# Nanobody substitutions against a Paraburkholderia zinc-finger domain-containing protein

The target is a zinc-finger domain-containing protein from Paraburkholderia, possibly one domain of it: MSDLHRQDRIDELVQKLSAMLTVTCGECGEPFRRMSDNIQDNYMWACADMARKLQDLILGTSKANRTTAENDHA

The starting nanobody, numbered sequentially along its chain: QVQLQESGGGLVQPGGSLRLSCAASGDISNILMSGWYRQAPGHQRELVAVKFLDFLTFYTESVKGRFTISRDNARKMVYLQMNSLKPEDTAVYYCNAIIKSSSSSSGRPGDYWGQGTQVTVSS

Predicted complex (target, then binder):
């Protein structure tokens, strides 16, 4: 994945995660808080998964790219 | 000002299908959550289906496999496809959405509701 495509993916996930957390807060979060415990839990796991993907894109992809570059002369 | 308007309700025989539509109008930047609730006479309003953004979707157990929520972002539309309808599905169906306004500088979205559309499943 190119650096431009990786940055686009990071931007997308940040915006999605921000929006998902926003709907759990304040008055606009009342519908979320009235949903079943199962829906609320599954929703928060989806948020956690997005945060993990962001961590991998920022930290893991940079490490993988260095490893790939070292092997180019094979 | 944002408004929601439902359409597509009506009378249908058991086993039939209906498609509900919800049109969102006004200065809309983003629809963060959209969903359908229903209320039968003498019952509390209950969640039927909800879609967060364009990907995360949940259904109440009694409609799984029969109902499908979808949205058209370009047209600001939310749909509920209802198949294999049962008399127990008879209710007023309400569209609900959490919407960020294009003109809002505060960045806080609003909670909006439609007026409801009647669905009656009867032999």
């Amino acid at each position: 994945m190119s650096d431009l495509h990786r940055q686009d993916r990071i931007d997308e996930l940040v915006q999605k995660l921000s929006a998902m957390l926003t709907v759990t807060c304040g008055e606009c979060g009342e519908p979320f808080r009235r949903m079943s415990d199962n829906i609320q839990d599954n929703y928060m796991w989806a948020c956690a998964d997005m945060a993990r993907k962001l961590q991998d894109l920022i930290l893991g992809t940079s490490k993988a790219n260095r490893t790939t570059a070292e092997n180019d002369h094979a | 000002q944002v408004q929601l308007q439902e359409s597509g309700g009506g009378l249908v025989q058991p086993g039939g299908s209906l498609r509900l539509s919800c049109a969102a109008s006004g200065d809309i930047s983003n629809i963060l959550m959209s969903g359908w609730y229903r209320q039968a006479p003498g019952h509390q309003r209950e969640l039927v289906a909800v879609k967060f953004l364009d990907f995360l979707t949940f259904y109440t157990e009694s409609v799984k496999g029969r109902f499908t929520i979808s949205r058209d972002n370009a047209r600001k539309m939310v749909y509920l496809q209802m198949n294999s309808l049962k008399p127990e599905d008879t209710a007023v169906y309400y569209c609900n959405a959490i919407i960020k306004s294009s003109s809002s500088s505060s960045g806080r979205p609003g909670d909006y509701w439609g007026q409801g559309t009647q669905v009656t499943v009867s032999s």

Every structure and binding change here is a computed prediction, and none has been measured.

## The binder's loops around target Val23

In the predictions, Phe52Leu appears to compromise binding. Binder Phe52, in CDR2, rests against target Val23, Met35 and Tyr43, and the mutant has no reliable pose. Leucine is hydrophobic but smaller, so the starting design may depend on the ring's reach.

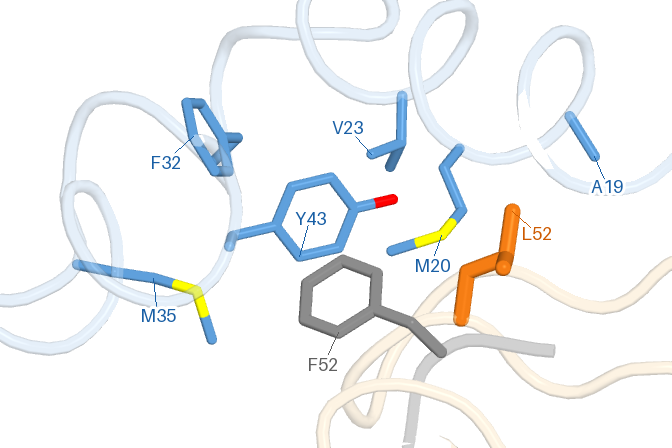
Phe52Leu near target Val23, Met35 and Tyr43, with the old side chain gray, the new one orange and target residues blue. Throughout, dashed lines are the polar contacts of just the one model drawn; only those that persist from model to model count as bonds in the text.

With Leu32Ile, the modelled association seems to deteriorate. Binder Leu32, in CDR1, lies against target Thr22 and Val23. Isoleucine branches closer to the backbone, which might disturb this design's fit, but the mutant's placement is too uncertain to tell.

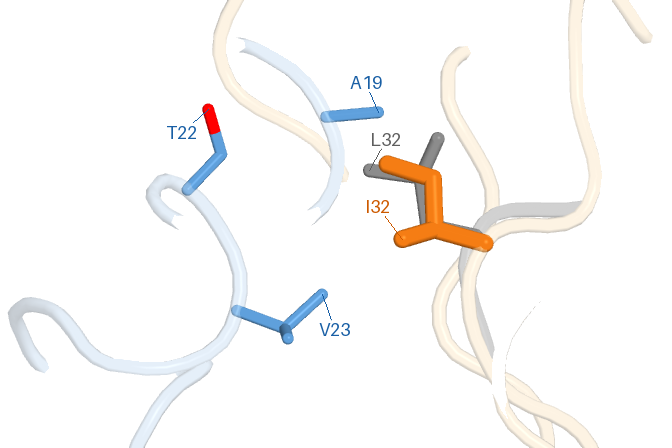
Leu32Ile beside target Ala19, Thr22 and Val23.

For Phe52Leu + Ile98Glu, predicted affinity falls far below the running best, still the starting design. Binder Ile98, in CDR3, touches target Val23 and Cys28. No trustworthy pose emerges, though burying a charge on that nonpolar patch plausibly adds to the cost of Leu52.

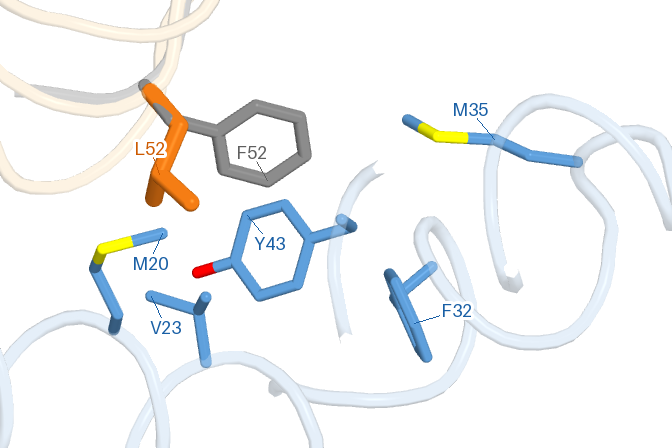
Phe52Leu near target Val23, Met35 and Tyr43, with the mutant laid onto the earlier design's pose.

Leu32Ile + Phe52Leu is a probable large impairment in the model. Both original side chains meet target Val23, and the mutant cannot be placed with confidence. Their individual penalties seem to accumulate.

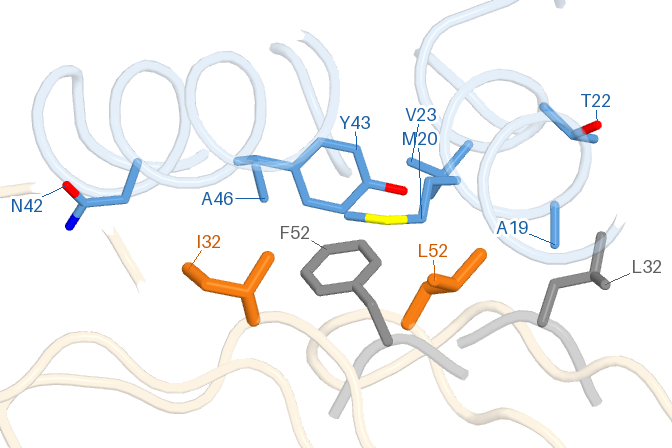
Phe52Leu and Leu32Ile with target Met20, Thr22, Val23 and Tyr43.

As computed, Leu53Ile appears to weaken binding. Binder Leu53, in CDR2, sits against Lys16 and Ala19 on a target helix. The mutant's pose is unresolved, but since size is unchanged, shape is the likely issue.

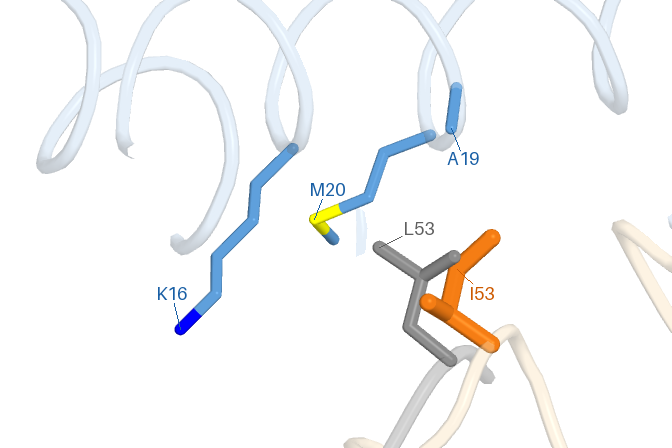
Leu53Ile beside target Lys16, Ala19 and Met20.

With Phe52Gly, the predicted association seems to worsen. Glycine removes the side chain that reached target Val23, Met35 and Tyr43, and no dependable pose remains. An empty space and a floppier loop could both contribute.

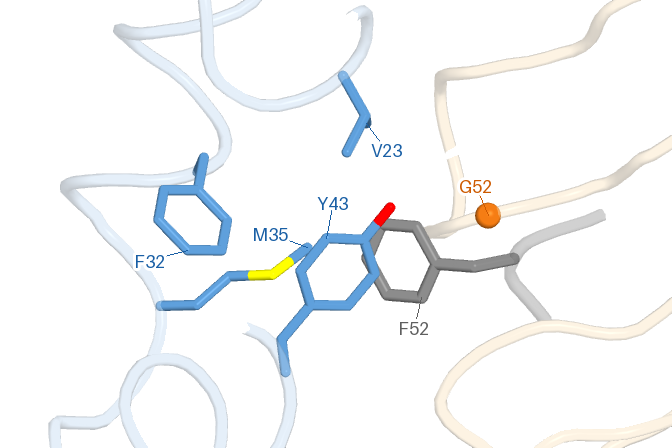
Phe52Gly with target Val23, Phe32, Met35 and Tyr43.

For Phe52His, expected affinity falls, again without a settled pose. Histidine keeps a ring but brings polar nitrogens, which probably suit the greasy surface around target Val23 and Met35 poorly.

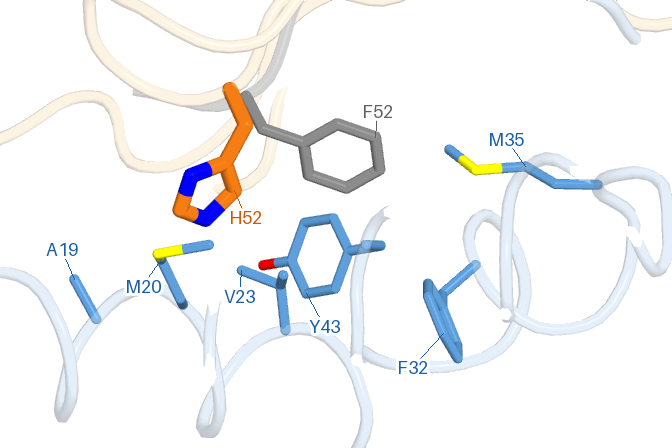
Phe52His near target Met20, Val23, Met35 and Tyr43.

## Around target Pro31 and Met35

Asp111Asn is a probable large improvement in the model, and it becomes the running best. Binder Asp111, in CDR3, only grazes target Pro31. Asn111 settles against that proline and hydrogen-bonds to the backbone of target Glu27. The likely explanation is that the amide can donate a hydrogen bond, which aspartate cannot, and sheds a negative charge near target Glu27 and Glu30.

The binder's framework joins in too: Tyr37 hydrogen-bonds to the backbone of target Pro31 and leans on Pro31 and Arg34. Binder Phe55 and Leu56 give up contacts with target Met50 and Ala46, respectively.

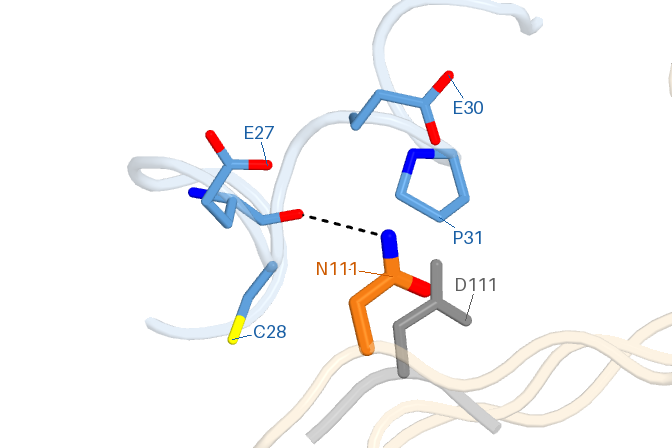
Asp111Asn with target Glu27, Cys28, Glu30 and Pro31.

According to the model, Val50Ile appears to compromise binding severely. Either side chain at this CDR2 position touches target Met35, but in the mutant, binder Phe52 loses its own contact with that methionine. The extra methyl group may crowd the spot, and added contacts with target Ile39, Ala46 and Met50 do not compensate.

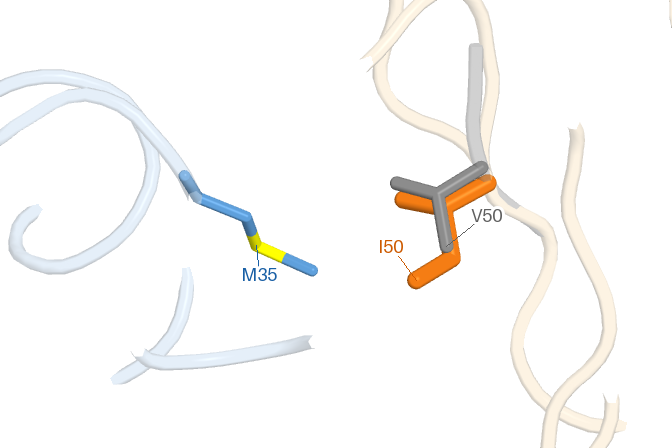
Val50Ile next to target Met35.

## CDR2 along the target's helices

With Phe55Val + Tyr59Asn, the predicted association seems to deteriorate sharply. Binder Val55 still meets target Lys16 and Met20, as Phe55 does, while Asn59 loses the tyrosine's faint touch on target Ile39. Farther away, binder Tyr37 loses its hydrogen bond and packing around target Pro31 and Arg34, and binder Asp54 comes close to the like-charged target Glu12. The binder may have shifted unfavorably, though neither substitution can be singled out.

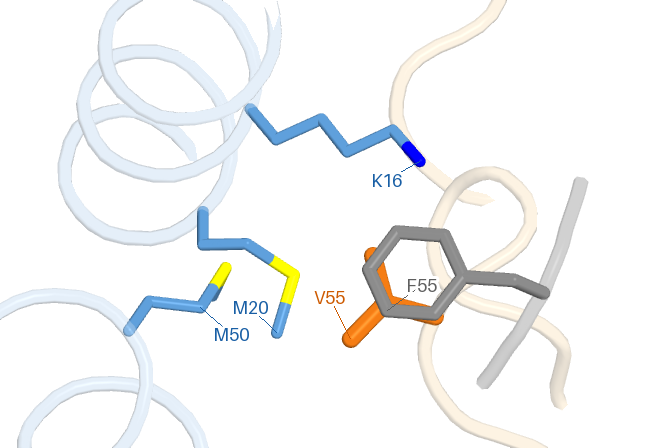
Phe55Val with target Lys16, Met20 and Met50.

For Phe52Leu + Leu53Gly, computed affinity drops far below the running best. The original pair covers target Lys16, Ala19, Val23, Met35 and Tyr43, and the mutant finds no convincing pose. Trimming both neighbors probably removes too much hydrophobic surface.

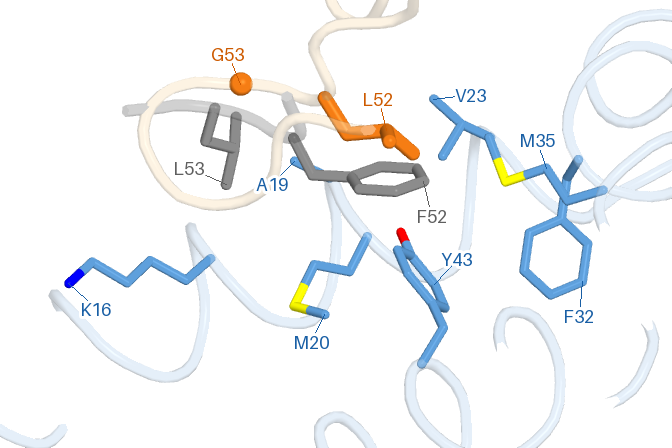
Phe52Leu and Leu53Gly near target Lys16, Ala19, Val23, Met35 and Tyr43.

## CDR2 and CDR3 together

Phe55Leu + Ile98Tyr is a probable major impairment in the predictions. In the running best, binder Phe55 lies on target Lys16 and Met20, while binder Ile98 nestles among target Val23, Cys28 and Pro31. Tyrosine may be too bulky there, but with paired substitutions and no reliable pose, the cause stays open.

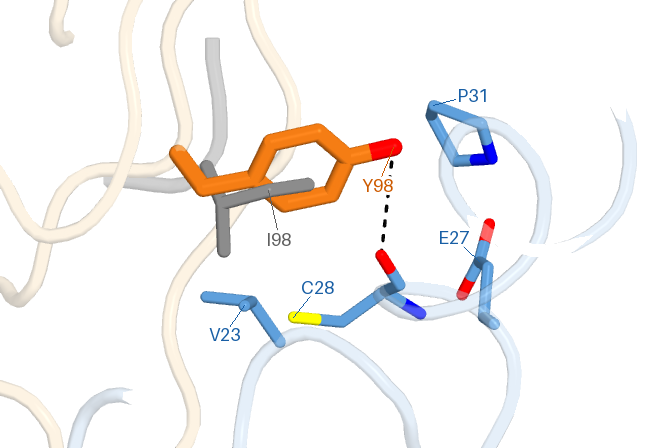
Ile98Tyr among target Val23, Glu27, Cys28 and Pro31.

In the model, Phe58Tyr + Asn111Ser appears to weaken binding greatly. Binder Phe58 contacts target Ile39, Asn42 and Tyr43, whereas Tyr58 meets Met35 and Ile39. Binder Ser111 makes no lasting contact, so the hydrogen bond to target Glu27 goes, and binder Asn96, Ile98 and Trp113 all leave target Pro31. Serine may be too short to stand in for asparagine, although the new hydroxyl at position 58 could share the blame.

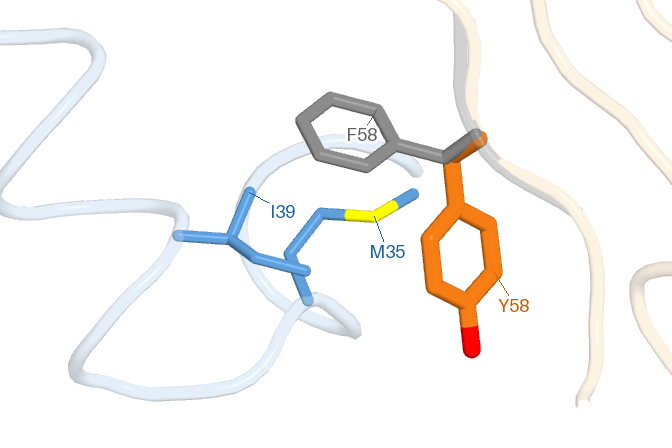
Phe58Tyr near target Met35 and Ile39, with the old binder laid onto the new pose.

With Phe55Leu + Asn96Tyr, the computed association seems to deteriorate badly. Binder Asn96, in CDR3, rests on target Pro31, where a large ring might not fit. The mutant's position is uncertain, and a poorer fit of binder Leu55 against target Lys16 and Met20 is also possible.

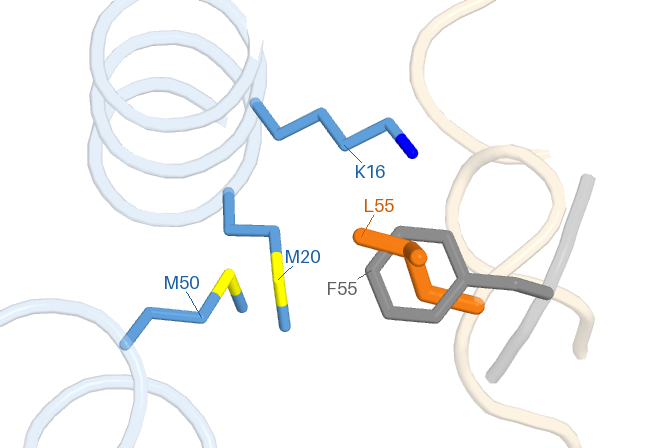
Phe55Leu beside target Lys16, Met20 and Met50.

## The surface from target Ala19 to Tyr43

For Phe52Tyr + Leu53Gly, predicted affinity falls steeply, and no pose is credible. The mutant adds a hydroxyl to the ring facing target Val23 and Met35 and deletes the side chain facing target Lys16 and Ala19. Both mutants carrying Gly53 fare poorly, which casts suspicion on it without isolating it.

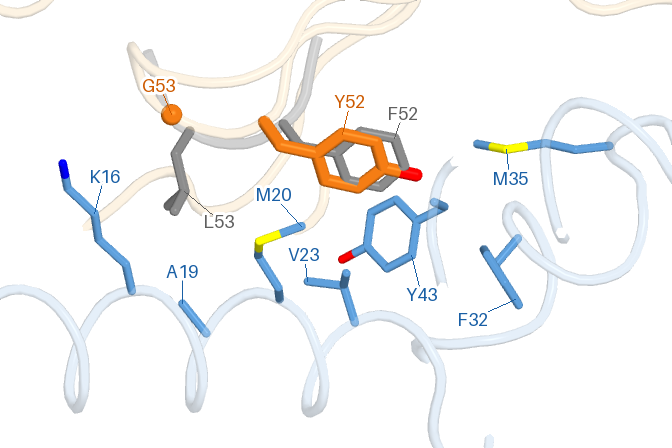
Phe52Tyr and Leu53Gly near target Lys16, Ala19, Val23, Met35 and Tyr43.

Leu32Ile + Phe52Leu, now on the Asn111 background, is a probable wash in the model and is not carried forward. Binder Ile32 keeps the leucine's contacts with target Ala19 and Val23. Binder Leu52 holds target Val23 but trades Met35 and Tyr43 for Met20. The same pair is very costly in the starting design, so anchoring by Asn111 may let these loops tolerate more change.

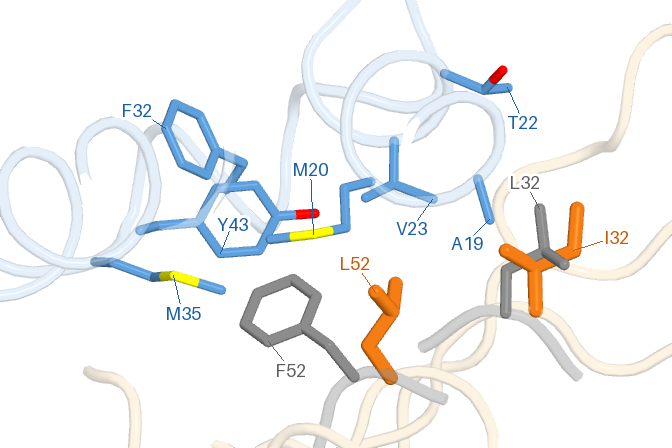
Phe52Leu and Leu32Ile near target Ala19, Met20, Val23, Met35 and Tyr43.

As predicted by the model, Phe52Leu + Phe58Ile appears to boost binding, and it becomes the running best. Binder Leu52 leaves target Met35 and Tyr43 to sit on Ala19, Met20 and Val23. Binder Ile58 keeps target Ile39 and Tyr43 but releases Asn42. In the framework, binder Trp113 gains a hydrogen bond to target Glu30, and binder Arg45 reaches target Arg34.

Some packing is lost, including that of binder Val50 on target Met35. The smaller side chains may let the binder settle differently, but neither is tested alone on this background, so the credit belongs to the pair.

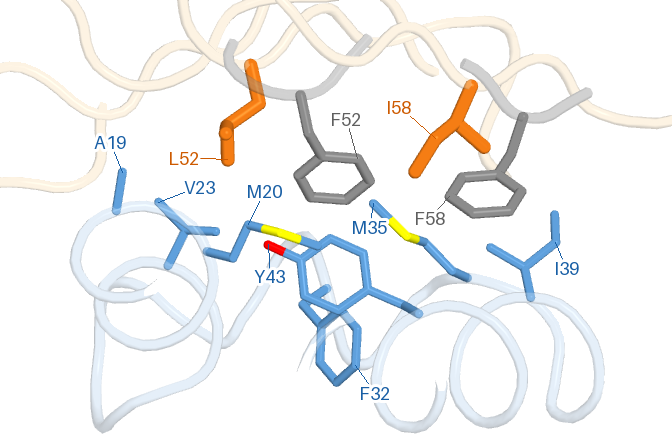
Phe52Leu and Phe58Ile near target Ala19, Met20, Val23, Ile39 and Tyr43.

## What the target wants from a binder

The best design overall carries Phe52Leu + Phe58Ile + Asp111Asn. It has a confidently modelled interface and is predicted to bind far better than the start.

Its sequence: QVQLQESGGGLVQPGGSLRLSCAASGDISNILMSGWYRQAPGHQRELVAVKLLDFLTIYTESVKGRFTISRDNARKMVYLQMNSLKPEDTAVYYCNAIIKSSSSSSGRPGNYWGQGTQVTVSS

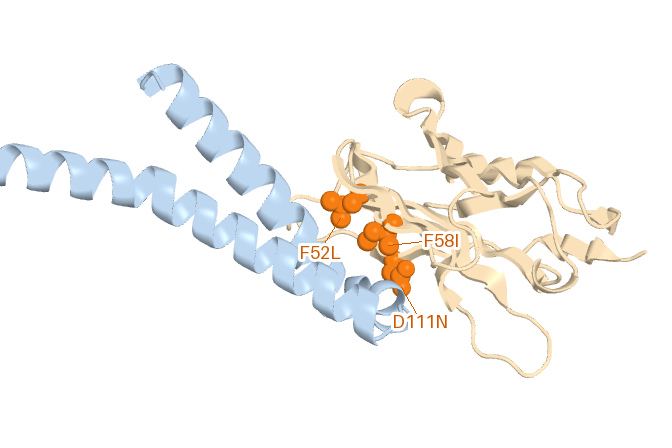
The final complex, with the target pale blue, the binder pale orange and side chains that differ from the start as orange spheres.

The predictions favor a neutral hydrogen-bonding side chain near target Glu27, Glu30 and Pro31. Asparagine at binder position 111 is the clearest single gain, and in the final design it bonds to both the Glu27 backbone and Glu30. Binder Tyr37 and Trp113 add hydrogen bonds and aromatic packing around it, and binder Asn96 also touches target Pro31.

Elsewhere, the predictions favor mostly hydrophobic side chains of well-matched size. Binder Leu32, Leu52, Ile98 and Pro109 cover the patch around target Thr22, Val23 and Cys28. Binder Leu53 and Phe55 follow the target helix at Lys16, Ala19 and Met20, while binder Leu56 and Ile58 meet the one bearing Ile39 and Tyr43. Binder position 52 depends on context: phenylalanine does best in the starting design, while leucine works alongside Ile58 and Asn111.

On the binder, the predictions disfavor aspartate at 111, isoleucine at 50 or 53, and glycine or histidine at 52. Evidence from paired substitutions is less certain, but it argues against glycine at 53, smaller side chains at 55, tyrosine at 58, 96 or 98, glutamate at 98 and serine at 111.